The target was antibiotic biosynthesis monooxygenase from Terrabacteria group bacterium ANGP1.

Target sequence: MIRTILRMTVHPGGEAEFERRFADLDVLGAAARVAGLRSGELLRPHGGGPYVVTATWDTPEAYQAWRDSAARKEVGAGLDPFVALSPDPEIYDVCHVHPLRR

Starting minibinder sequence: SNASSEVKATVRLGGEEYEVTLENLREVFEEILRRGYREGLFPYAVESLVRMIEFSEFSEEEKRRMLRDLEELARRVAREFSQ

Co-folded model of the target and the binder:
């Protein structure tokens, strides 16, 4: 299982529209349909800083399949108007998990 | 650096970034619009350019001119691909 972290600096003043567009495009739902997405969140910074999309995937190959998909290209294009800067995603092996009650 | 070659904005389409200067402005508009059309992303390509102008370091007079130029170019590209 891997975790990915994508940082996106949203244009000042575009934050509410970005959040709506992320939901309207069903970005994480699209990823779940295309590949082995296990979980995902869009995180709003409490202070200054980037938004974060974080997700867990069954395998690196599942994430790469999402990266290469037409669905990702389309939702990415829909978010791009609001994104000033987005470094390449970081990829980690999940090496320890504390079990949740759910 | 030269003011006409100074980066004034960036625009993104499909995760690719383009640096915008006074010298390359028209080329970037055309590339983004044509690429957007070919890939079925034209409305997003137009929106990316509108937002790039809005958030850019260009003057308000320059932004108004750029929006008028963008509208004309977008209509031309759409006609070109529909023929």
């Amino acid at each position: 299982m891997i975790r990915t972290i994508l940082r996106m600096t949203v244009h000042p003043g575009g934050e509410a529209e970005f959040e709506r567009r992320f939901a309207d495009l069903d970005v994480l739902g699209a990823a779940a349909r295309v590949a082995g997405l296990r979980s995902g969140e869009l995180l709003r910074p409490h202070g200054g800083g980037p938004y974060v999309v974080t997700a867990t995937w069954d395998t690196p190959e599942a994430y790469q399949a999402w990266r290469d998909s037409a669905a990702r290209k389309e939702v990415g294009a829909g978010l791009d108007p609001f994104v000033a800067l987005s470094p390449d995603p970081e990829i980690y092996d999940v090496c320890h998990v504390h079990p949740l009650r759910r | 650096s030269n003011a006409s070659s100074e980066v004034k904005a960036t625009v993104r389409l499909g995760g690719e970034e383009y640096e915008v200067t006074l010298e390359n402005l028209r080329e970037v508009f055309e590339e983004i619009l044509r690429r957007g059309y070919r890939e079925g992303l034209f409305p997003y390509a137009v929106e990316s350019l509108v937002r790039m102008i809005e958030f850019s370091e260009f003057s308000e007079e320059e932004k108004r001119r750029m929006l008028r130029d963008l509208e004309e170019l977008a209509r031309r590209v759409a006609r070109e691909f529909s023929q």

Every structure and binding outcome described here came from computation rather than measurement.

The first mutant carried S48T in binder helix 2, where serine only grazed target D80 and P81. Its predicted binding was judged about equivalent to that of the starting design, which remained the baseline. The added methyl group let T48 rest against P81, apparently too small a gain to register.

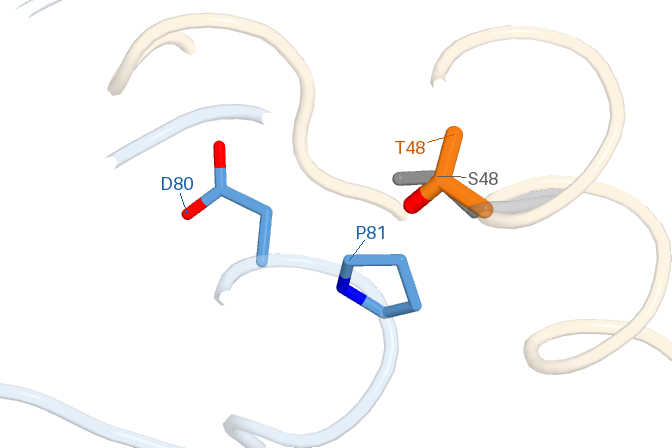
S48T near target D80 and P81, with the old side chain gray, the new one orange and target residues blue. Only one of the repeated predictions is pictured each time, with dashes for its possible hydrogen bonds; a bond that most other predictions lack is treated as absent in the text.

The next mutant combined R12Y in strand 1 with Y44M in helix 2. R12 had formed a salt bridge with target D80 and lain against V83, while Y44 covered target A77 and G78. Relative to the baseline, the pair was predicted to bind far worse. No reliable complex emerged, and either the loss of a polar partner for D80 or the removal of the flat ring may have been responsible.

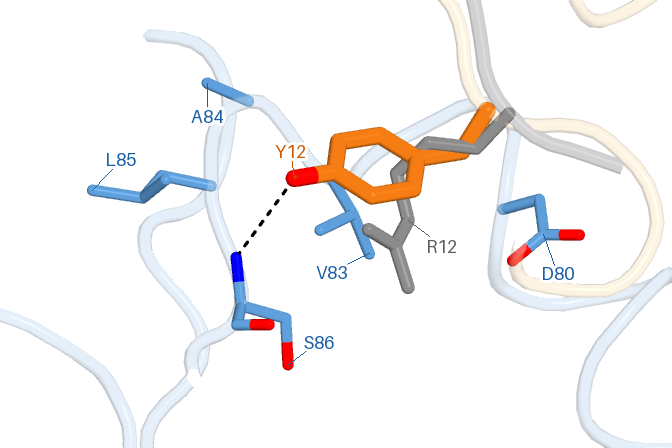
R12Y beside target D80 and V83 through S86.

S48W placed a large aromatic group where serine had lightly brushed target D80 and P81. Modelled binding was far weaker than the baseline's, with no dependable placement of the binder. Since threonine had been tolerated, tryptophan was probably too bulky for the space.

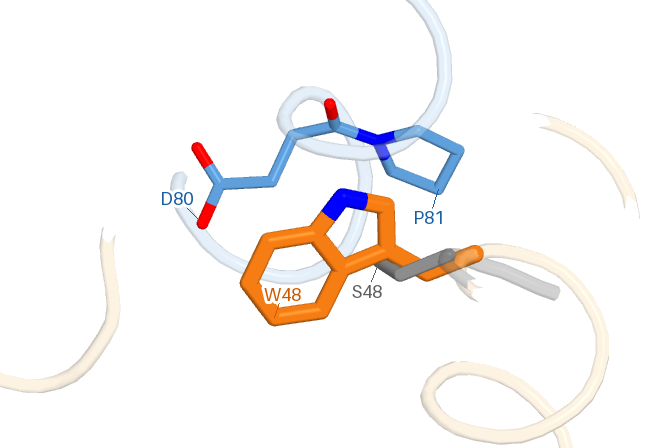
S48W overlaid on the earlier pose, with target D80 and P81.

E47K and F55A were introduced together in helix 2. E47 had made a salt bridge with target R21 and contacted P81, and F55 had leaned on target H11. Incorporating both was predicted to reduce affinity sharply, and the binding mode became uncertain. Lysine would set a positive charge against R21 and alanine would remove an aromatic contact, but the two effects could not be separated.

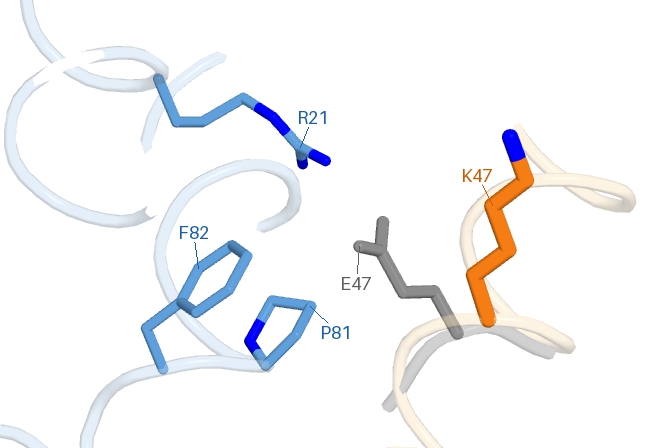
E47K overlaid on the earlier pose, with target R21, P81 and F82.

T10L, in strand 1, was paired with S48T. The original T10 had marginal contact with target A84, as S48 did with D80 and P81. In the presence of both substitutions, computed binding appeared enhanced, and this mutant became the baseline. T48 again met P81, while L10 only skimmed target H11 and A84. Binder F55 gained contact with target G14, and binder L41 lost contact with target E74. Because S48T alone had been neutral, the gain presumably came from leucine or the combination, although the contacts offered no clear mechanism.

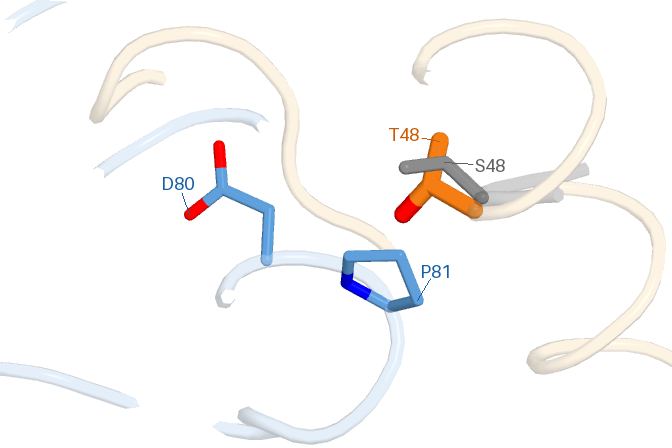
S48T alongside target D80 and P81.

R12Q replaced the binder arginine that paired with target D80 and lay against V83. Predicted binding was judged better than the baseline's, and the substitution was carried forward. Q12 hydrogen-bonded to D80, kept the V83 contact and added a hydrogen bond to the backbone of target S86, while binder L10 settled onto A84. A neutral amide, able both to donate and to accept hydrogen bonds, seemed to suit this loop better than a positive charge.

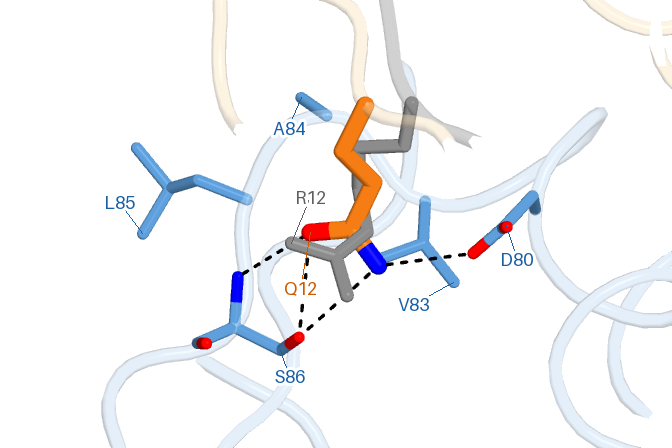
R12Q beside target D80 and V83 through S86.

Another mutant combined L41F and E47F in helix 2. L41 had rested on target K73 and A77, and E47 had engaged R21 and P81. Relative to the baseline, it was expected to bind far worse, and it lacked a credible bound structure. The missing salt bridge was a plausible cause, though crowding by either ring could have contributed.

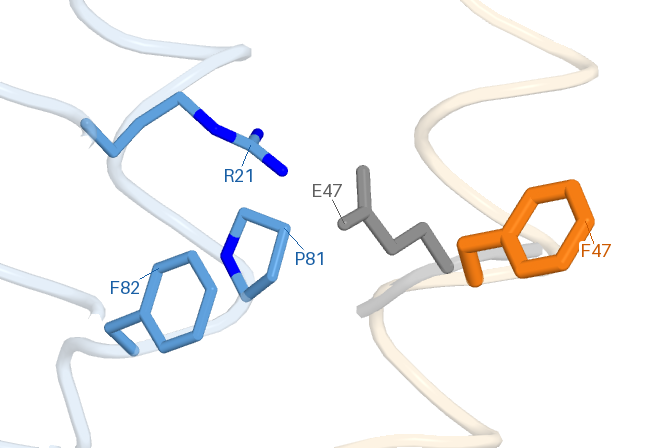
E47F overlaid on the earlier pose, with target R21, P81 and F82.

E47Y changed only the binder glutamate that contacted target R21 and P81. Its computed binding fell far below that of the baseline, and its position on the target was unresolved. One substitution here was thus enough to disrupt the model, probably because tyrosine added bulk without supplying a negative charge for R21.

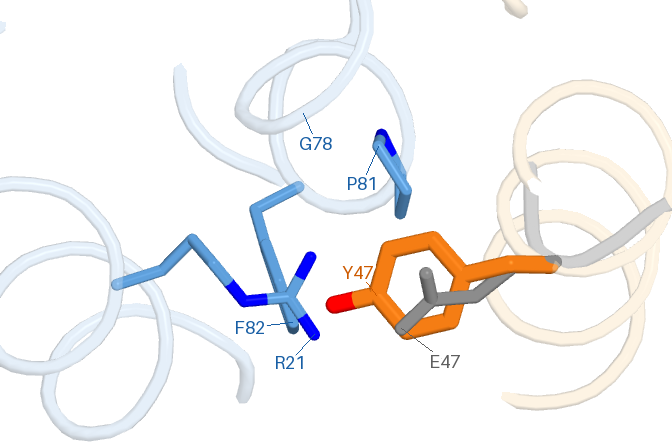
E47Y overlaid on the earlier pose, with target R21, G78, P81 and F82.

E47N was combined with F55V. E47 had provided the salt bridge to target R21, and in this baseline F55 spread across target H11, G13, G14 and F82. Incorporating the pair was predicted to lower affinity greatly, leaving no trustworthy complex. Asparagine is shorter than glutamate and uncharged, and valine covers less surface than phenylalanine, so either change could have loosened helix 2.

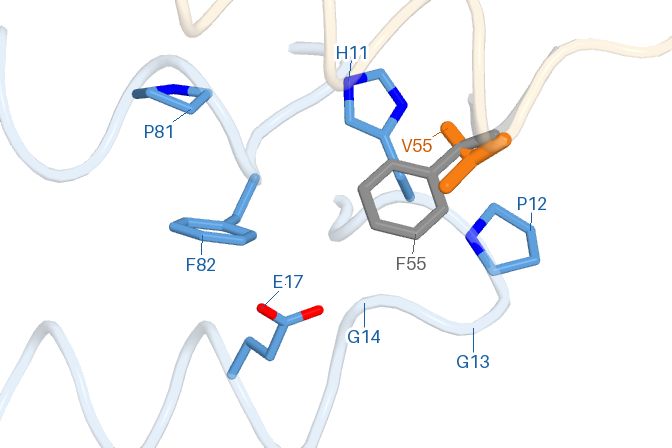
F55V overlaid on the earlier pose, with target H11 through G14, E17, P81 and F82.

E47D kept the charge of the binder residue facing target R21 and P81 but shortened it by one methylene. With this substitution, modelled binding appeared greatly diminished, and no convincing arrangement was found. Charge alone was evidently insufficient. Glutamate's length was probably needed to reach R21 while lying against P81.

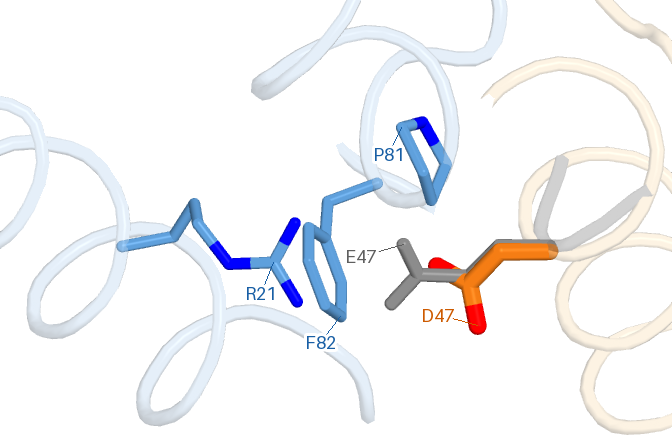
E47D overlaid on the earlier pose, with target R21, P81 and F82.

The next mutant joined E17Y in binder strand 2 with E47P. Binder E17 had contacted target L85 and hydrogen-bonded to the S86 backbone, while E47 paired with R21. Predicted binding was judged far worse than the baseline's, with no reliable docking. Proline would both remove the salt bridge and strain helix 2, so little could be inferred about the tyrosine.

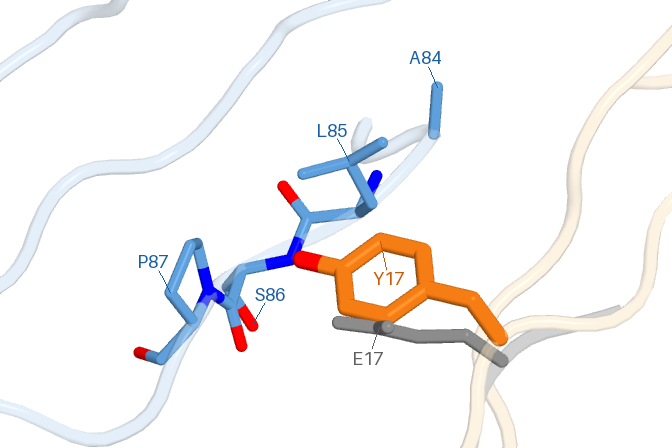
E17Y overlaid on the earlier pose, with target A84 through P87.

E39Y, in helix 1, was tested with Y44M. E39 had lain against target K73, and Y44 over A77 and G78. Relative to the baseline, this mutant was predicted to bind far more weakly and had no well-defined bound state. Both mutants containing Y44M had now fared badly, consistent with a ring suiting the flat surface left by alanine and glycine, but each had carried a second substitution.

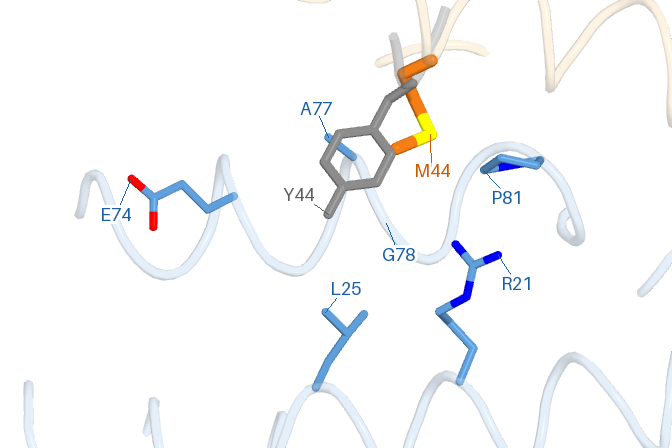
Y44M among target R21, L25, E74, A77, G78 and P81.

E39Q and E47G removed two binder carboxylates, one beside target K73 and the other paired with R21. Expected binding was far poorer than that of the baseline, and the complex could not be modelled with confidence. Glycine offers R21 no partner and tends to destabilize helices, which may have sufficed to explain the result. The effect of E39Q remained unknown.

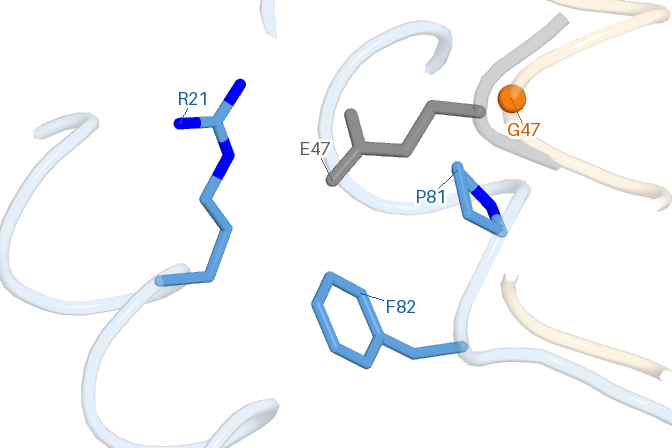
E47G near target R21, P81 and F82.

V11R in strand 1 was combined with E17M in strand 2. V11 had scarcely reached target A84, whereas binder E17 contacted L85 and the S86 backbone. Incorporating both was predicted to weaken affinity severely, and no dependable binding mode remained. Arginine may have been poorly accommodated in place of a nonpolar strand residue, and methionine's side chain could not supply comparable hydrogen bonding.

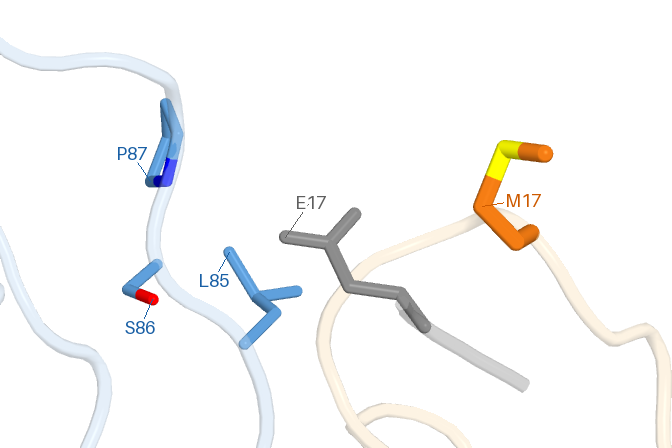
E17M overlaid on the earlier pose, with target L85, S86 and P87.

V11M and E17Q revisited the same binder positions, with valine at the edge of target A84 and glutamate against L85 and the S86 backbone. In their presence, computed binding appeared greatly enhanced, and both entered the baseline. M11 only brushed target V83 and A84, Q17 retained glutamate's contacts, and binder F55 lost contact with target F82. These small differences did not explain so large a gain. A neutral amide might be easier to bury against the loop, or methionine might support the binder's fold, but neither substitution was tested alone.

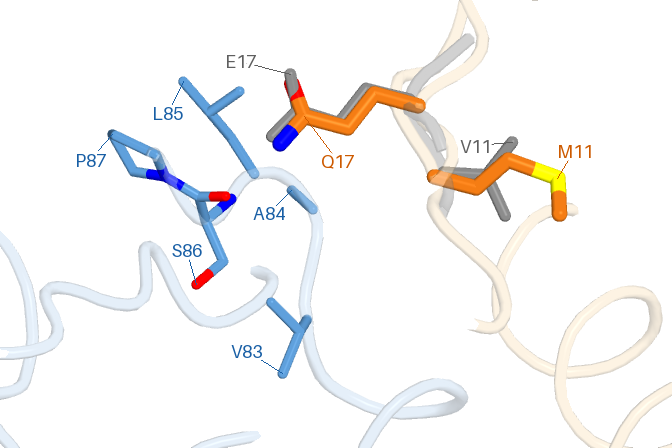
E17Q and V11M beside target V83 through P87.

L10G and L13I both lay in strand 1, where L10 had rested on target A84 and L13 had just reached D80. Predicted binding was judged far worse than the baseline's. The binder adopted a different pose, with the G10 backbone hydrogen-bonded to target D88 and I13 against L85. Loss of the leucine contact and glycine's flexibility may have allowed the shift, although a contribution from isoleucine could not be excluded.

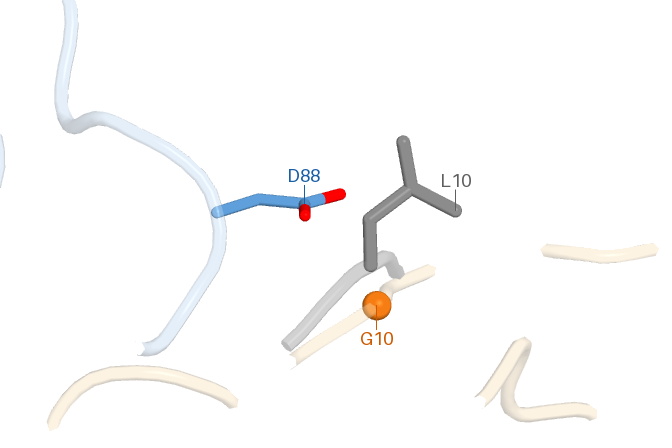
L10G near target D88, with the old binder overlaid on the new pose.

Q12R and Q17M replaced two binder glutamines, both hydrogen-bonded to the target S86 backbone. Q12 had also engaged D80 and V83, and Q17 had contacted L85. Relative to the baseline, the pair was predicted to bind worse and was not retained. R12 restored the D80 salt bridge, lay against V83 and hydrogen-bonded to S86, and its backbone bonded to that of V83. Binder L13 gained contact with D80, while M17 touched L85 and S86 without the former hydrogen bond. That loss, together with the earlier preference for glutamine at position 12, may have outweighed the added contacts.

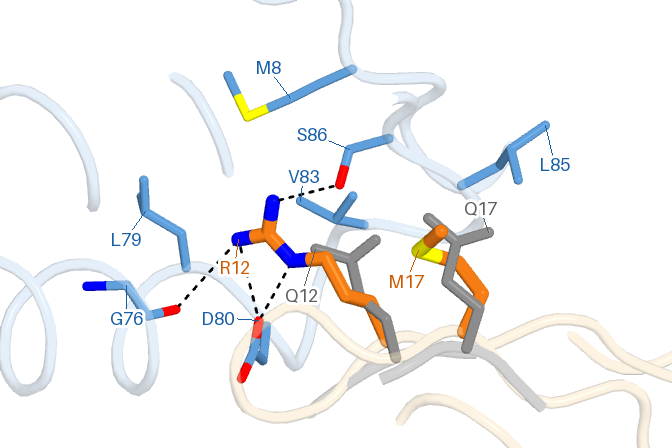
Q12R and Q17M with target residues including D80, V83, L85 and S86.

The best design overall carried T10L, V11M, R12Q, E17Q and S48T. It had a confidently modelled interface and was predicted to bind far better than the starting design.

Final sequence: SNASSEVKALMQLGGEQYEVTLENLREVFEEILRRGYREGLFPYAVETLVRMIEFSEFSEEEKRRMLRDLEELARRVAREFSQ

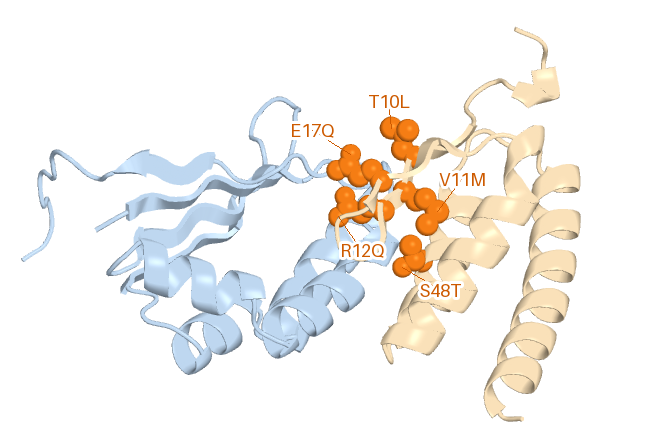
The final complex, with the target pale blue, the binder pale orange and side chains that differ from the start shown as orange spheres.

Along target D80 through S86, the predictions favored neutral hydrogen-bonding side chains with nonpolar neighbors. Binder Q12 engaged D80 and the S86 backbone, Q17 met L85 and the same backbone, and L10 covered A84. M11 belonged to the best combination, although its own role was unresolved.

On helix 2, the predictions favored glutamate at position 47, opposite target R21, and a small residue at 48, against P81. They also supported keeping binder Y44 over target A77 and G78, F55 over H11, G13 and G14, and L41 and E39 near K73, although these were only changed in pairs. Two further contacts persisted untested: binder R51 formed a salt bridge with target E17 and lay against P81 and F82, and the binder G14 backbone bonded to D80.

The clearest changes to avoid, according to the predictions, were replacing E47, even with aspartate, and placing a bulky ring at 48. Glycine at 10, arginine at 11, tyrosine at 12 and methionine at 17 or 44 were also suspect, having appeared only in double mutants with weaker predicted binding.